The target is a ribosomal-protein-serine N-acetyltransferase from Salimicrobium, or possibly one domain of it: MFVRKVDEKTELRLVEFFDAGELFEIVEEERHYLQTWLPWVENTREVQDMENAIRNFRRGYAEYESMTAVVLFQGKIVGVVSFNELDWKNRTTYIGYWLRREYQGRGIITKSVKSLITFAFSSFGMNKVIIRASVANETSRAVAERLGFTKEGVSRSGAHMNNRFIDQIIYGILKKNGNKFANSLAIIYNLR

The starting design is a 64-residue minibinder: MPDELRFERRGDDVRVRVRSGGRSLSFYLSSYVENRARVTDRLRRRFDADTFFEVLMRIDQFLA

This is the structural model for those sequences.
């Protein structure tokens, strides 16, 4: 099962069916905030809707197509980070994320996304990581910008959300620009 | 989950051995570090997703 320590208080863990109740409670408490940027929130009205979403996440994982993890801060779910798409042929992946409003401004998402970029380059052998964000979503865009992603362009009407079409900025980072994320071969030479 | 995952010293290198579901694969860590795409493709074609991601996680921890 996928588990990664991000720092002393933050851990990423593969989403499980037993997370449905806690995730649904977060959606209920923060619905208006989350719905602004996350189109699936409007249709998440009962815990069974969250269970169905987790079933789809687990299917994507089993098929090598995606990986969805909960962000645990001091043992509580505070958000989600994911590889939304794993393209093994072209060696690209898309990272998506959301965090409870209360936990923003603490570096949690930035560190969590950095951990996934490291895993993508150093373990999966990906060549490129992509973040797509609504042009209006300044918080989401700031994560990509702080991590040194390149703005590659705007996908005009790139998403359909809340009965309207929105423009998305496409951010990319390449493995050659992510040397700071790579594991060291020196550890192998020190095995005695 | 792998039935067996071993890291075996071979001189200045490490041999990784994976067995799961009646299938097996081995490779040197130096080969993995040099060409992750080739090794990850071999692992993905041989094993289920739980085994694949566990193996990569364990290698990442080993190299950290």
């Amino acid at each position: 099962m996928f588990v990664r320590k991000v720092d002393e208080k933050t851990e990423l863990r593969l989403v499980e069916f037993f997370d449905a109740g806690e995730l649904f409670e977060i959606v209920e408490e923060e619905r208006h905030y989350l719905q602004t940027w996350l189109p699936w929130v409007e249709n998440t009205r009962e815990v069974q809707d969250m269970e169905n979403a987790i079933r789809n996440f687990r299917r994507g994982y089993a098929e090598y197509e995606s990986m969805t993890a909960v962000v645990l801060f001091q043992g509580k779910i505070v958000g989600v980070v994911s590889f939304n798409e794993l393209d093994w042929k072209n060696r690209t992946t898309y990272i998506g994320y959301w965090l409870r409003r209360e936990y923003q401004g603490r570096g949690i998402i930035t560190k969590s996304v950095k951990s996934l970029i490291t895993f993508a380059f150093s373990s999966f052998g990906m060549n490129k990581v992509i973040i797509r964000a609504s042009v209006a979503n300044e918080t989401s865009r700031a994560v990509a910008e702080r991590l040194g992603f390149t703005k590659e362009g705007v996908s005009r009407s790139g998403a359909h959300m809340n009965n309207r079409f929105i423009d998305q900025i496409i951010y990319g980072i390449l493995k050659k620009n992510g040397n700071k994320f790579a594991n060291s071969l020196a550890i192998i030479y020190n095995l005695r | 989950m792998p039935d067996e995952l071993r890291f075996e010293r071979r001189g200045d290198d490490v041999r990784v051995r994976v067995r799961s579901g009646g299938r097996s694969l081995s490779f040197y860590l130096s080969s993995y570090v040099e060409n992750r795409a080739r090794v990850t493709d071999r692992l993905r074609r041989r094993f289920d997703a739980d085994t694949f991601f566990e193996v990569l996680m364990r290698i990442d921890q080993f190299l950290a």

The site is rich in aromatics, including target Phe2, Tyr61, Tyr64, Trp88 and Phe124, and it also includes target Arg4 and Arg91. The binder meets it mainly through three helices. All structures and binding effects here are computational predictions, with no experimental measurement behind them. Each design modifies the incumbent, meaning the best so far, and residues are the binder's unless marked as the target's.

## Design 1: positions 49 and 50

With tryptophan in place of Ala49 and tyrosine in place of Asp50, the design should come out far behind the incumbent. At the start of helix 3, Ala49 nestles against target Ala62 and Tyr64, while Asp50 hydrogen-bonds to target Tyr61. The variant has no reliable placement. Crowding is plausible, but either ring could be responsible.

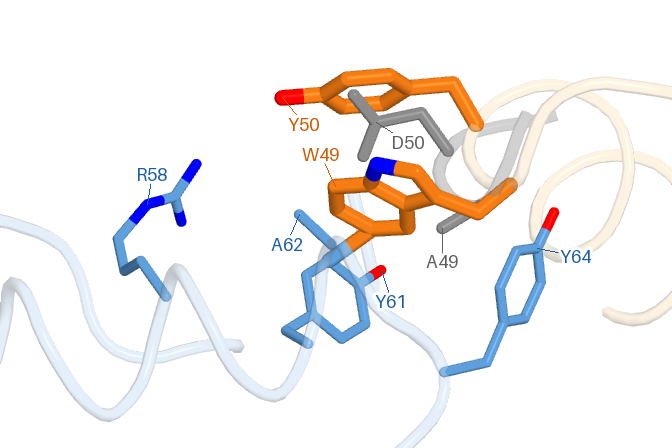
Tryptophan in place of Ala49 and tyrosine in place of Asp50 near target Tyr61 and Tyr64, with old side chains gray, new ones orange and target residues blue. Dashes in these pictures mark polar contacts in a single prediction; the discussion ignores those that don't recur across predictions.

## Design 2: position 36

Alanine in place of Arg36 seems to help predicted binding greatly. The helix 2 arginine hydrogen-bonds to the backbone of target Ser122, but sits near the like charge of target Lys175. Alanine only grazes the surface, so relief of repulsion probably outweighs the lost bond. This becomes the incumbent.

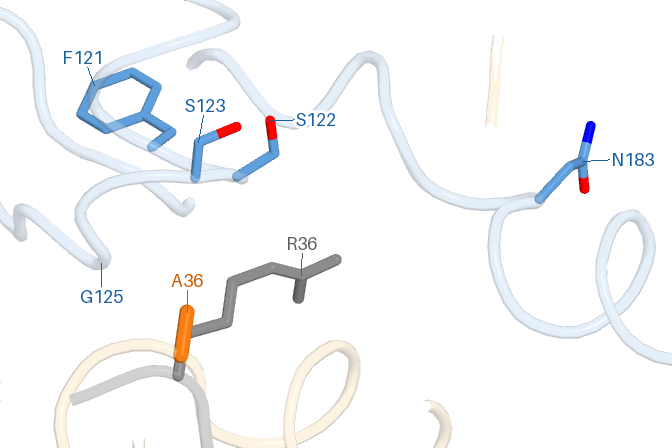
Alanine in place of Arg36, beside target Ser122, Ser123 and Gly125.

## Design 3: positions 53 and 57

With isoleucine in place of Phe53 and leucine in place of Met57, the modelled interaction is strengthened. On helix 3, position 53 keeps target Tyr61 and Phe124 but trades its other neighbours for target Phe2 and Phe119. Leu57 also reaches target Phe119. Branched aliphatic chains may fit better among these rings, though neither replacement is isolated. Both carry forward.

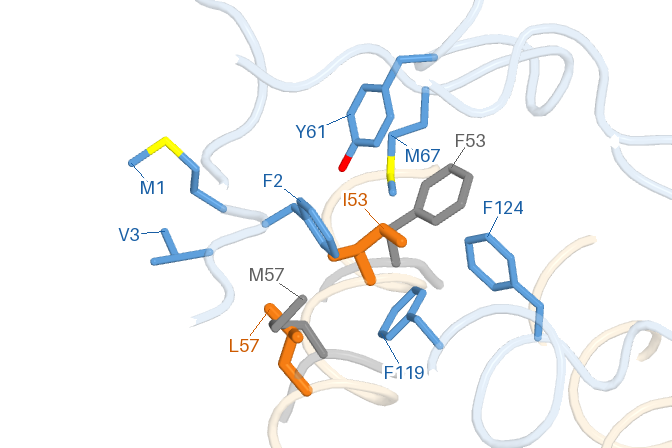
Isoleucine in place of Phe53 and leucine in place of Met57, among target Phe2, Tyr61, Phe119 and Phe124.

## Design 4: position 52

With tryptophan in place of Phe52, the predicted grip loosens sharply. Phe52 lies against target Tyr64, Trp88 and Phe124, whereas the variant finds no convincing bound arrangement. The larger indole probably overfills this space.

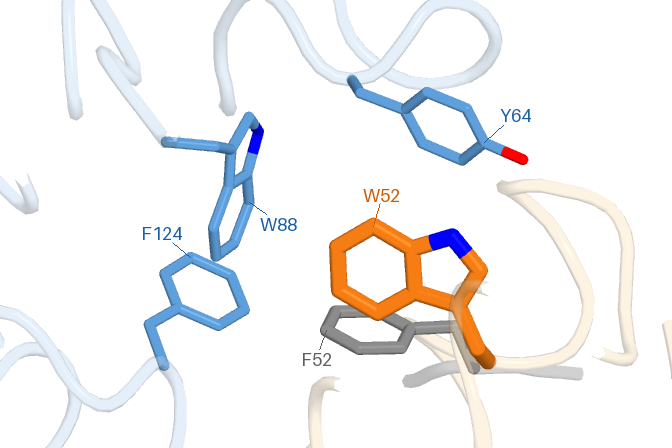
Tryptophan in place of Phe52, with target Tyr64, Trp88 and Phe124.

## Design 5: positions 47 and 49

As a result of leucine in place of Phe47 and phenylalanine in place of Ala49, predicted affinity is lost. Loop position 47 keeps its backbone hydrogen bond to target Tyr64. Phe49 leaves target Ala62 and reaches target Leu86, Trp88 and Phe124. The packing is broader, so the contacts do not readily explain the decline.

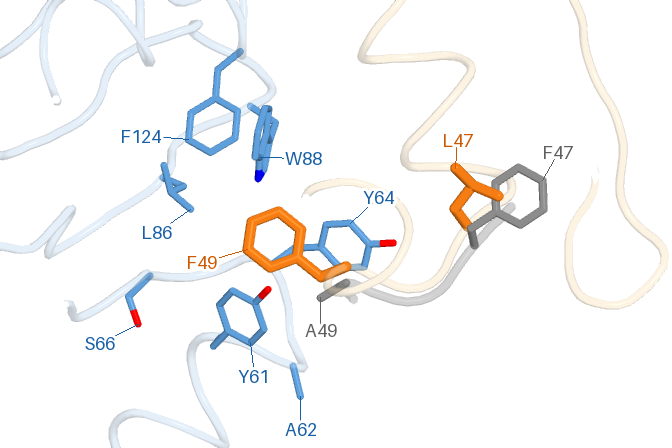
Leucine in place of Phe47 and phenylalanine in place of Ala49, near target Tyr61, Tyr64 and Trp88.

## Design 6: position 48

Serine in place of Asp48 shows essentially unchanged computed binding. Both loop residues bond to target Tyr64 through their backbone, which probably explains why the charge is dispensable. The incumbent keeps Asp48.

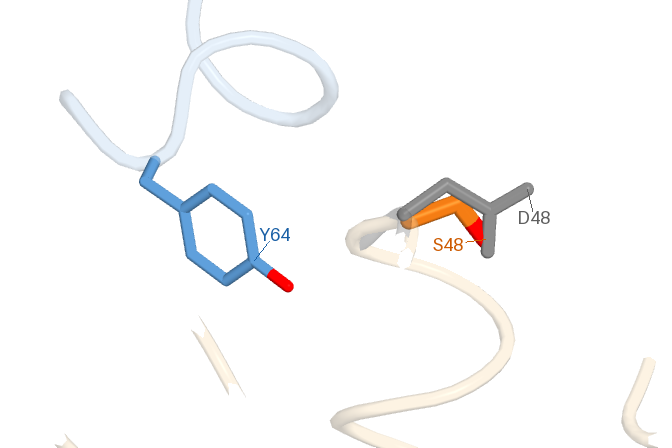
Serine in place of Asp48, beside target Tyr64.

## Design 7: positions 41 and 52

If valine in place of Asp41 and valine in place of Phe52 are tested together, they should come out far behind the incumbent. Helix 2 loses its salt bridge to target Arg91, and Val52 retains target Tyr64 but no longer reaches target Trp88 or Phe124. Either loss could matter.

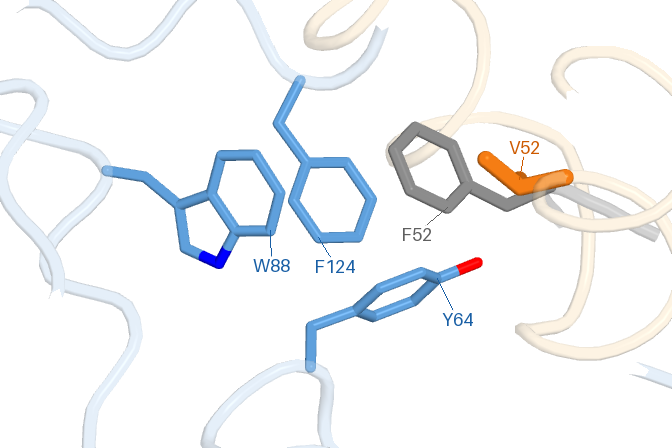
Valine in place of Phe52, with target Tyr64, Trp88 and Phe124.

## Design 8: positions 37 and 49

Glutamine in place of Ala37, with leucine in place of Ala49, seems to hurt predicted binding badly. Ala37 rests against target Arg91, and Ala49 against target Tyr61, Ala62 and Tyr64. The variant cannot be placed with confidence, perhaps because one of these close approaches is obstructed.

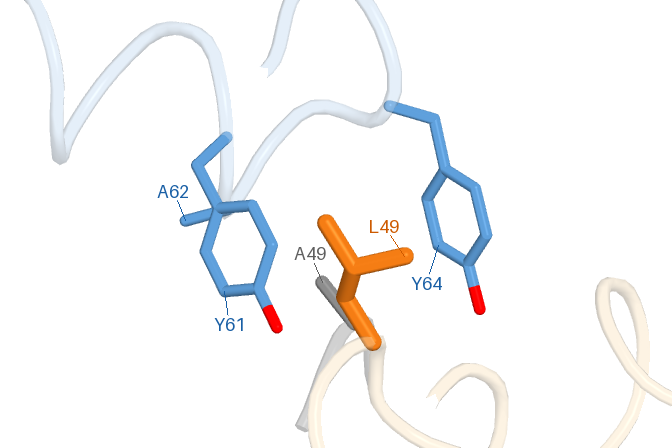
Leucine in place of Ala49, with target Tyr61, Ala62 and Tyr64.

## Design 9: positions 34, 48 and 56

With tyrosine in place of Glu34, isoleucine in place of Asp48 and phenylalanine in place of Leu56, the modelled interaction is greatly weakened. Glu34 has no lasting contact, Asp48 uses its backbone, and Leu56 fits against target Phe119, Ser123 and Phe124. No dependable pose emerges, so crowding at 56 or loop strain at 48 remains a guess.

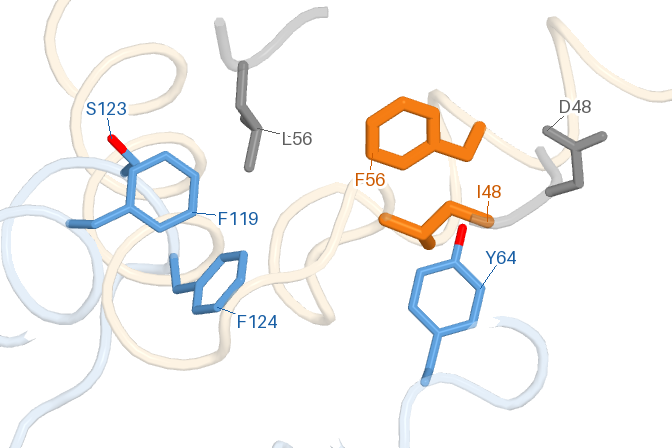
Phenylalanine in place of Leu56 and isoleucine in place of Asp48, overlaid on the earlier pose with target Tyr64, Phe119 and Phe124.

## Design 10: positions 36 and 40

With threonine in place of Ala36 and glutamine in place of Thr40, the computed grip loosens greatly. Thr36 hardly meets the surface. Gln40 still bonds to target Arg91, but its backbone partner switches from target Phe124 to target Ser123, and Ile53 and Leu56 lose target Phe119. The longer side chain may disturb the seating of the helices.

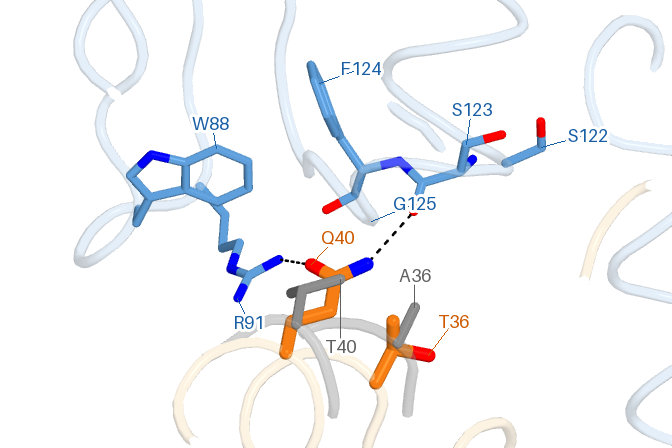
Threonine in place of Ala36 and glutamine in place of Thr40, near target Arg91, Ser123 and Phe124.

## Design 11: position 33

With leucine in place of Val33, predicted affinity is neither clearly gained nor lost. Valine touches target Ile188 and Tyr189, while leucine only brushes target Ser184 and Ile188, suggesting that this helix 1 packing contributes little. Val33 stays.

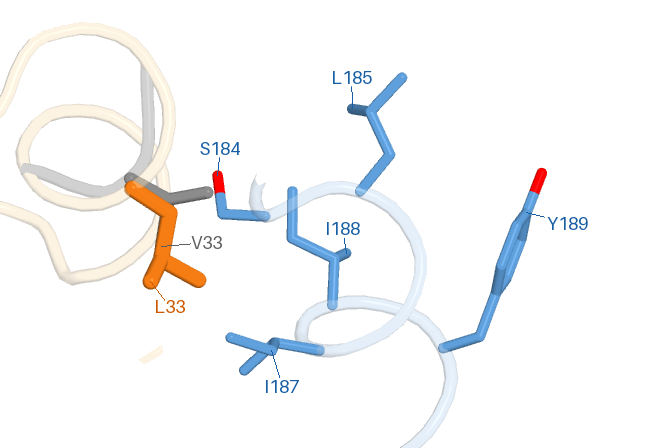
Leucine in place of Val33, near target Ser184, Ile188 and Tyr189.

## Design 12: positions 36, 49 and 60

The variant with asparagine in place of Ala36, methionine in place of Ala49 and asparagine in place of Asp60 shows about the same predicted binding. Asn36 gains hydrogen bonds to target Lys175 and nearby target backbone. Met49 still touches target Tyr61 and Tyr64 but loses its backbone bonds, and Asn60 gives up the salt bridge to target Arg4. Gains and losses may cancel, and the incumbent stands.

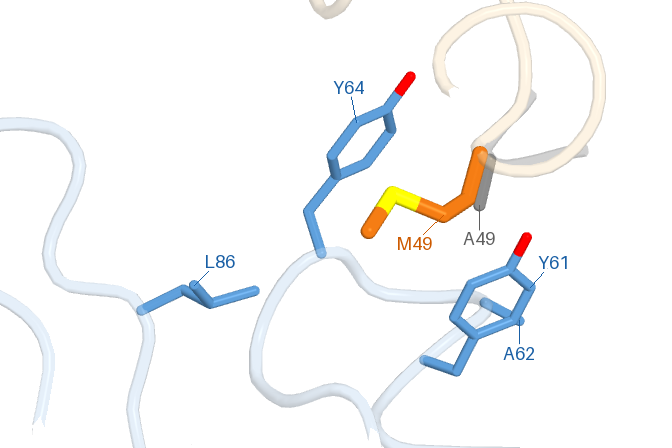
Methionine in place of Ala49, near target Tyr61 and Tyr64.

## Design 13: positions 33, 56 and 57

Alanine in place of Val33, tyrosine in place of Leu56 and isoleucine in place of Leu57 should together come out behind the incumbent. Ala33 loses target Ile188, Tyr56 keeps leucine's neighbours, and Ile57 loses target Phe119. Poorer helix 3 packing is one possible cause.

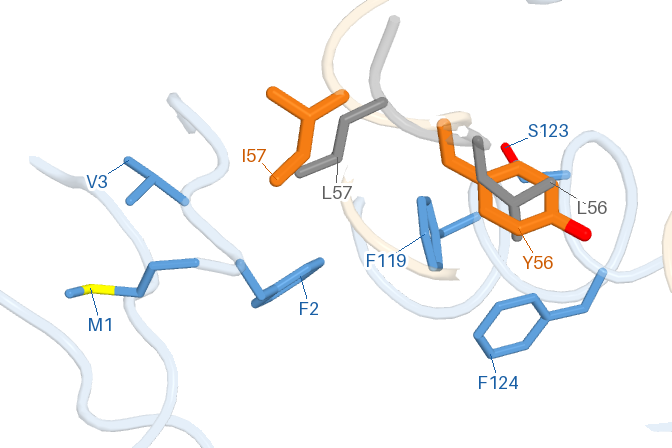
Tyrosine in place of Leu56 and isoleucine in place of Leu57, near target Phe2, Phe119 and Phe124.

## Design 14: positions 15, 34 and 60

Valine in place of Arg15, serine in place of Glu34 and glutamate in place of Asp60 together seem to help predicted binding. Positions 15 (strand 2) and 34 (helix 1) make no persistent target contact before or after. Glu60 keeps the salt bridge to target Arg4 but drops a hydrogen bond to target Ser123. Elsewhere, Ile53 gains target Met67, while Ala37 and Thr40 lose hydrogen bonds to target Arg91. These mixed changes leave the gain unexplained. All three replacements carry forward.

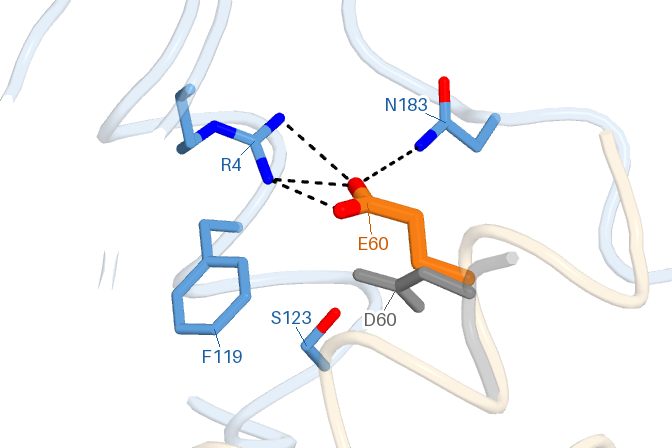
Glutamate in place of Asp60, near target Arg4 and Ser123.

## Design 15: positions 32 and 63

With threonine in place of Tyr32 and isoleucine in place of Leu63, the modelled interaction is weakened. Tyr32 leans on target Ser123 and hydrogen-bonds to its backbone, whereas threonine only skims target Ile188. Position 63 moves from target Ile188 to target Leu185 and Ile187, and the binder shifts. Losing the tyrosine may remove an anchor.

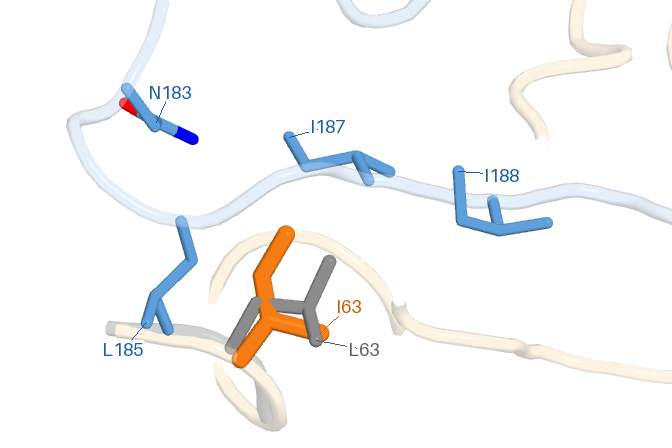
Isoleucine in place of Leu63, near target Leu185, Ile187 and Ile188.

## Design 16: position 32

With histidine in place of Tyr32, the predicted grip loosens. His32 holds no stable contact, and the binder shifts again, although Ala37 and Thr40 regain their bonds to target Arg91. This single replacement suggests that tyrosine's reach and hydroxyl help position helix 1.

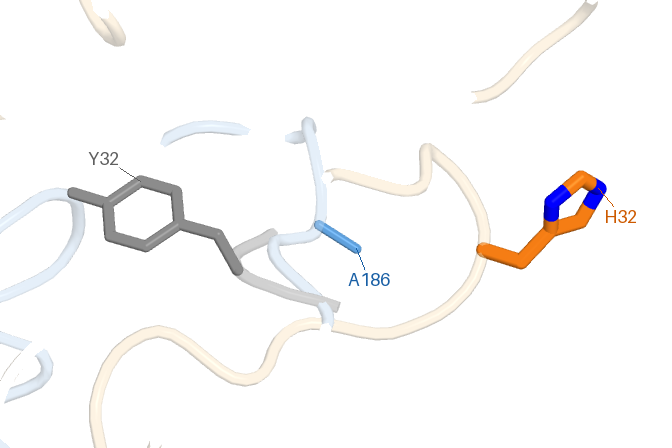
Histidine in place of Tyr32 near target Ala186, with the old binder overlaid on the new pose.

## Design 17: position 40

As a result of glutamate in place of Thr40, much predicted affinity is lost. Glu40 still touches target Phe124 but loses the hydrogen bond to its backbone, and Ile53 loses target Met67. Glutamine forfeits the same bond, so a short hydroxyl-bearing side chain probably suits this spot.

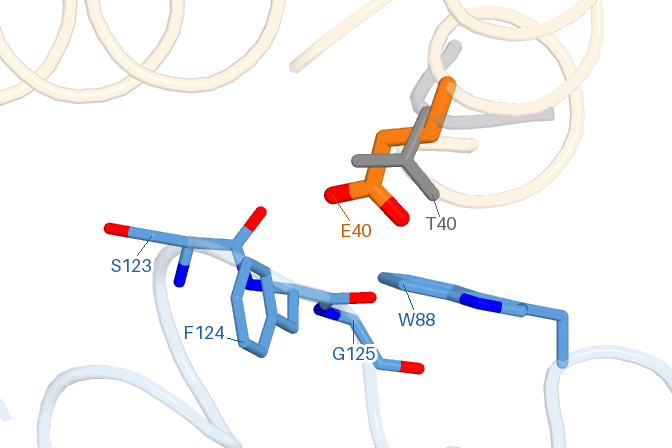
Glutamate in place of Thr40, near target Trp88 and Phe124.

## What the predictions favor

The best overall is design 14, predicted to bind far better than the start. It carries Val15, Ser34, Ala36, Ile53, Leu57 and Glu60: MPDELRFERRGDDVVVRVRSGGRSLSFYLSSYVSNAARVTDRLRRRFDADTFIEVLLRIEQFLA

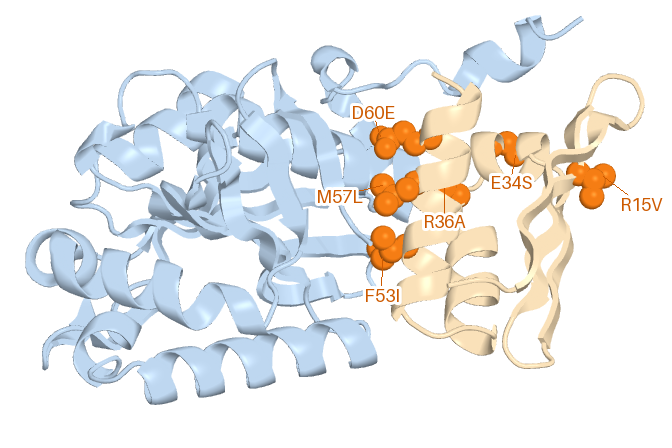
The final complex, with the target pale blue, the binder pale orange and side chains that differ from the start as orange spheres.

The predictions favor a closely fitted hydrophobic face on helix 3. That means phenylalanine at 52 against target Tyr64, Trp88 and Phe124, and aliphatic Ile53, Leu56 and Leu57 around target Phe119. Alanine suits 49, where the backbone bonds to the target: no design with a larger residue there improves, although one with methionine holds level.

Around that core, they favor tyrosine at 32 and threonine at 40, which bond to the backbone of target Ser123 and Phe124 respectively. An acidic residue at 60 pairs with target Arg4, though its own contribution is not isolated. Positions 33 and 48 tolerate modest changes.

The clearest things to avoid are arginine at 36 near target Lys175, tryptophan at 52, glutamate at 40 and giving up the tyrosine at 32.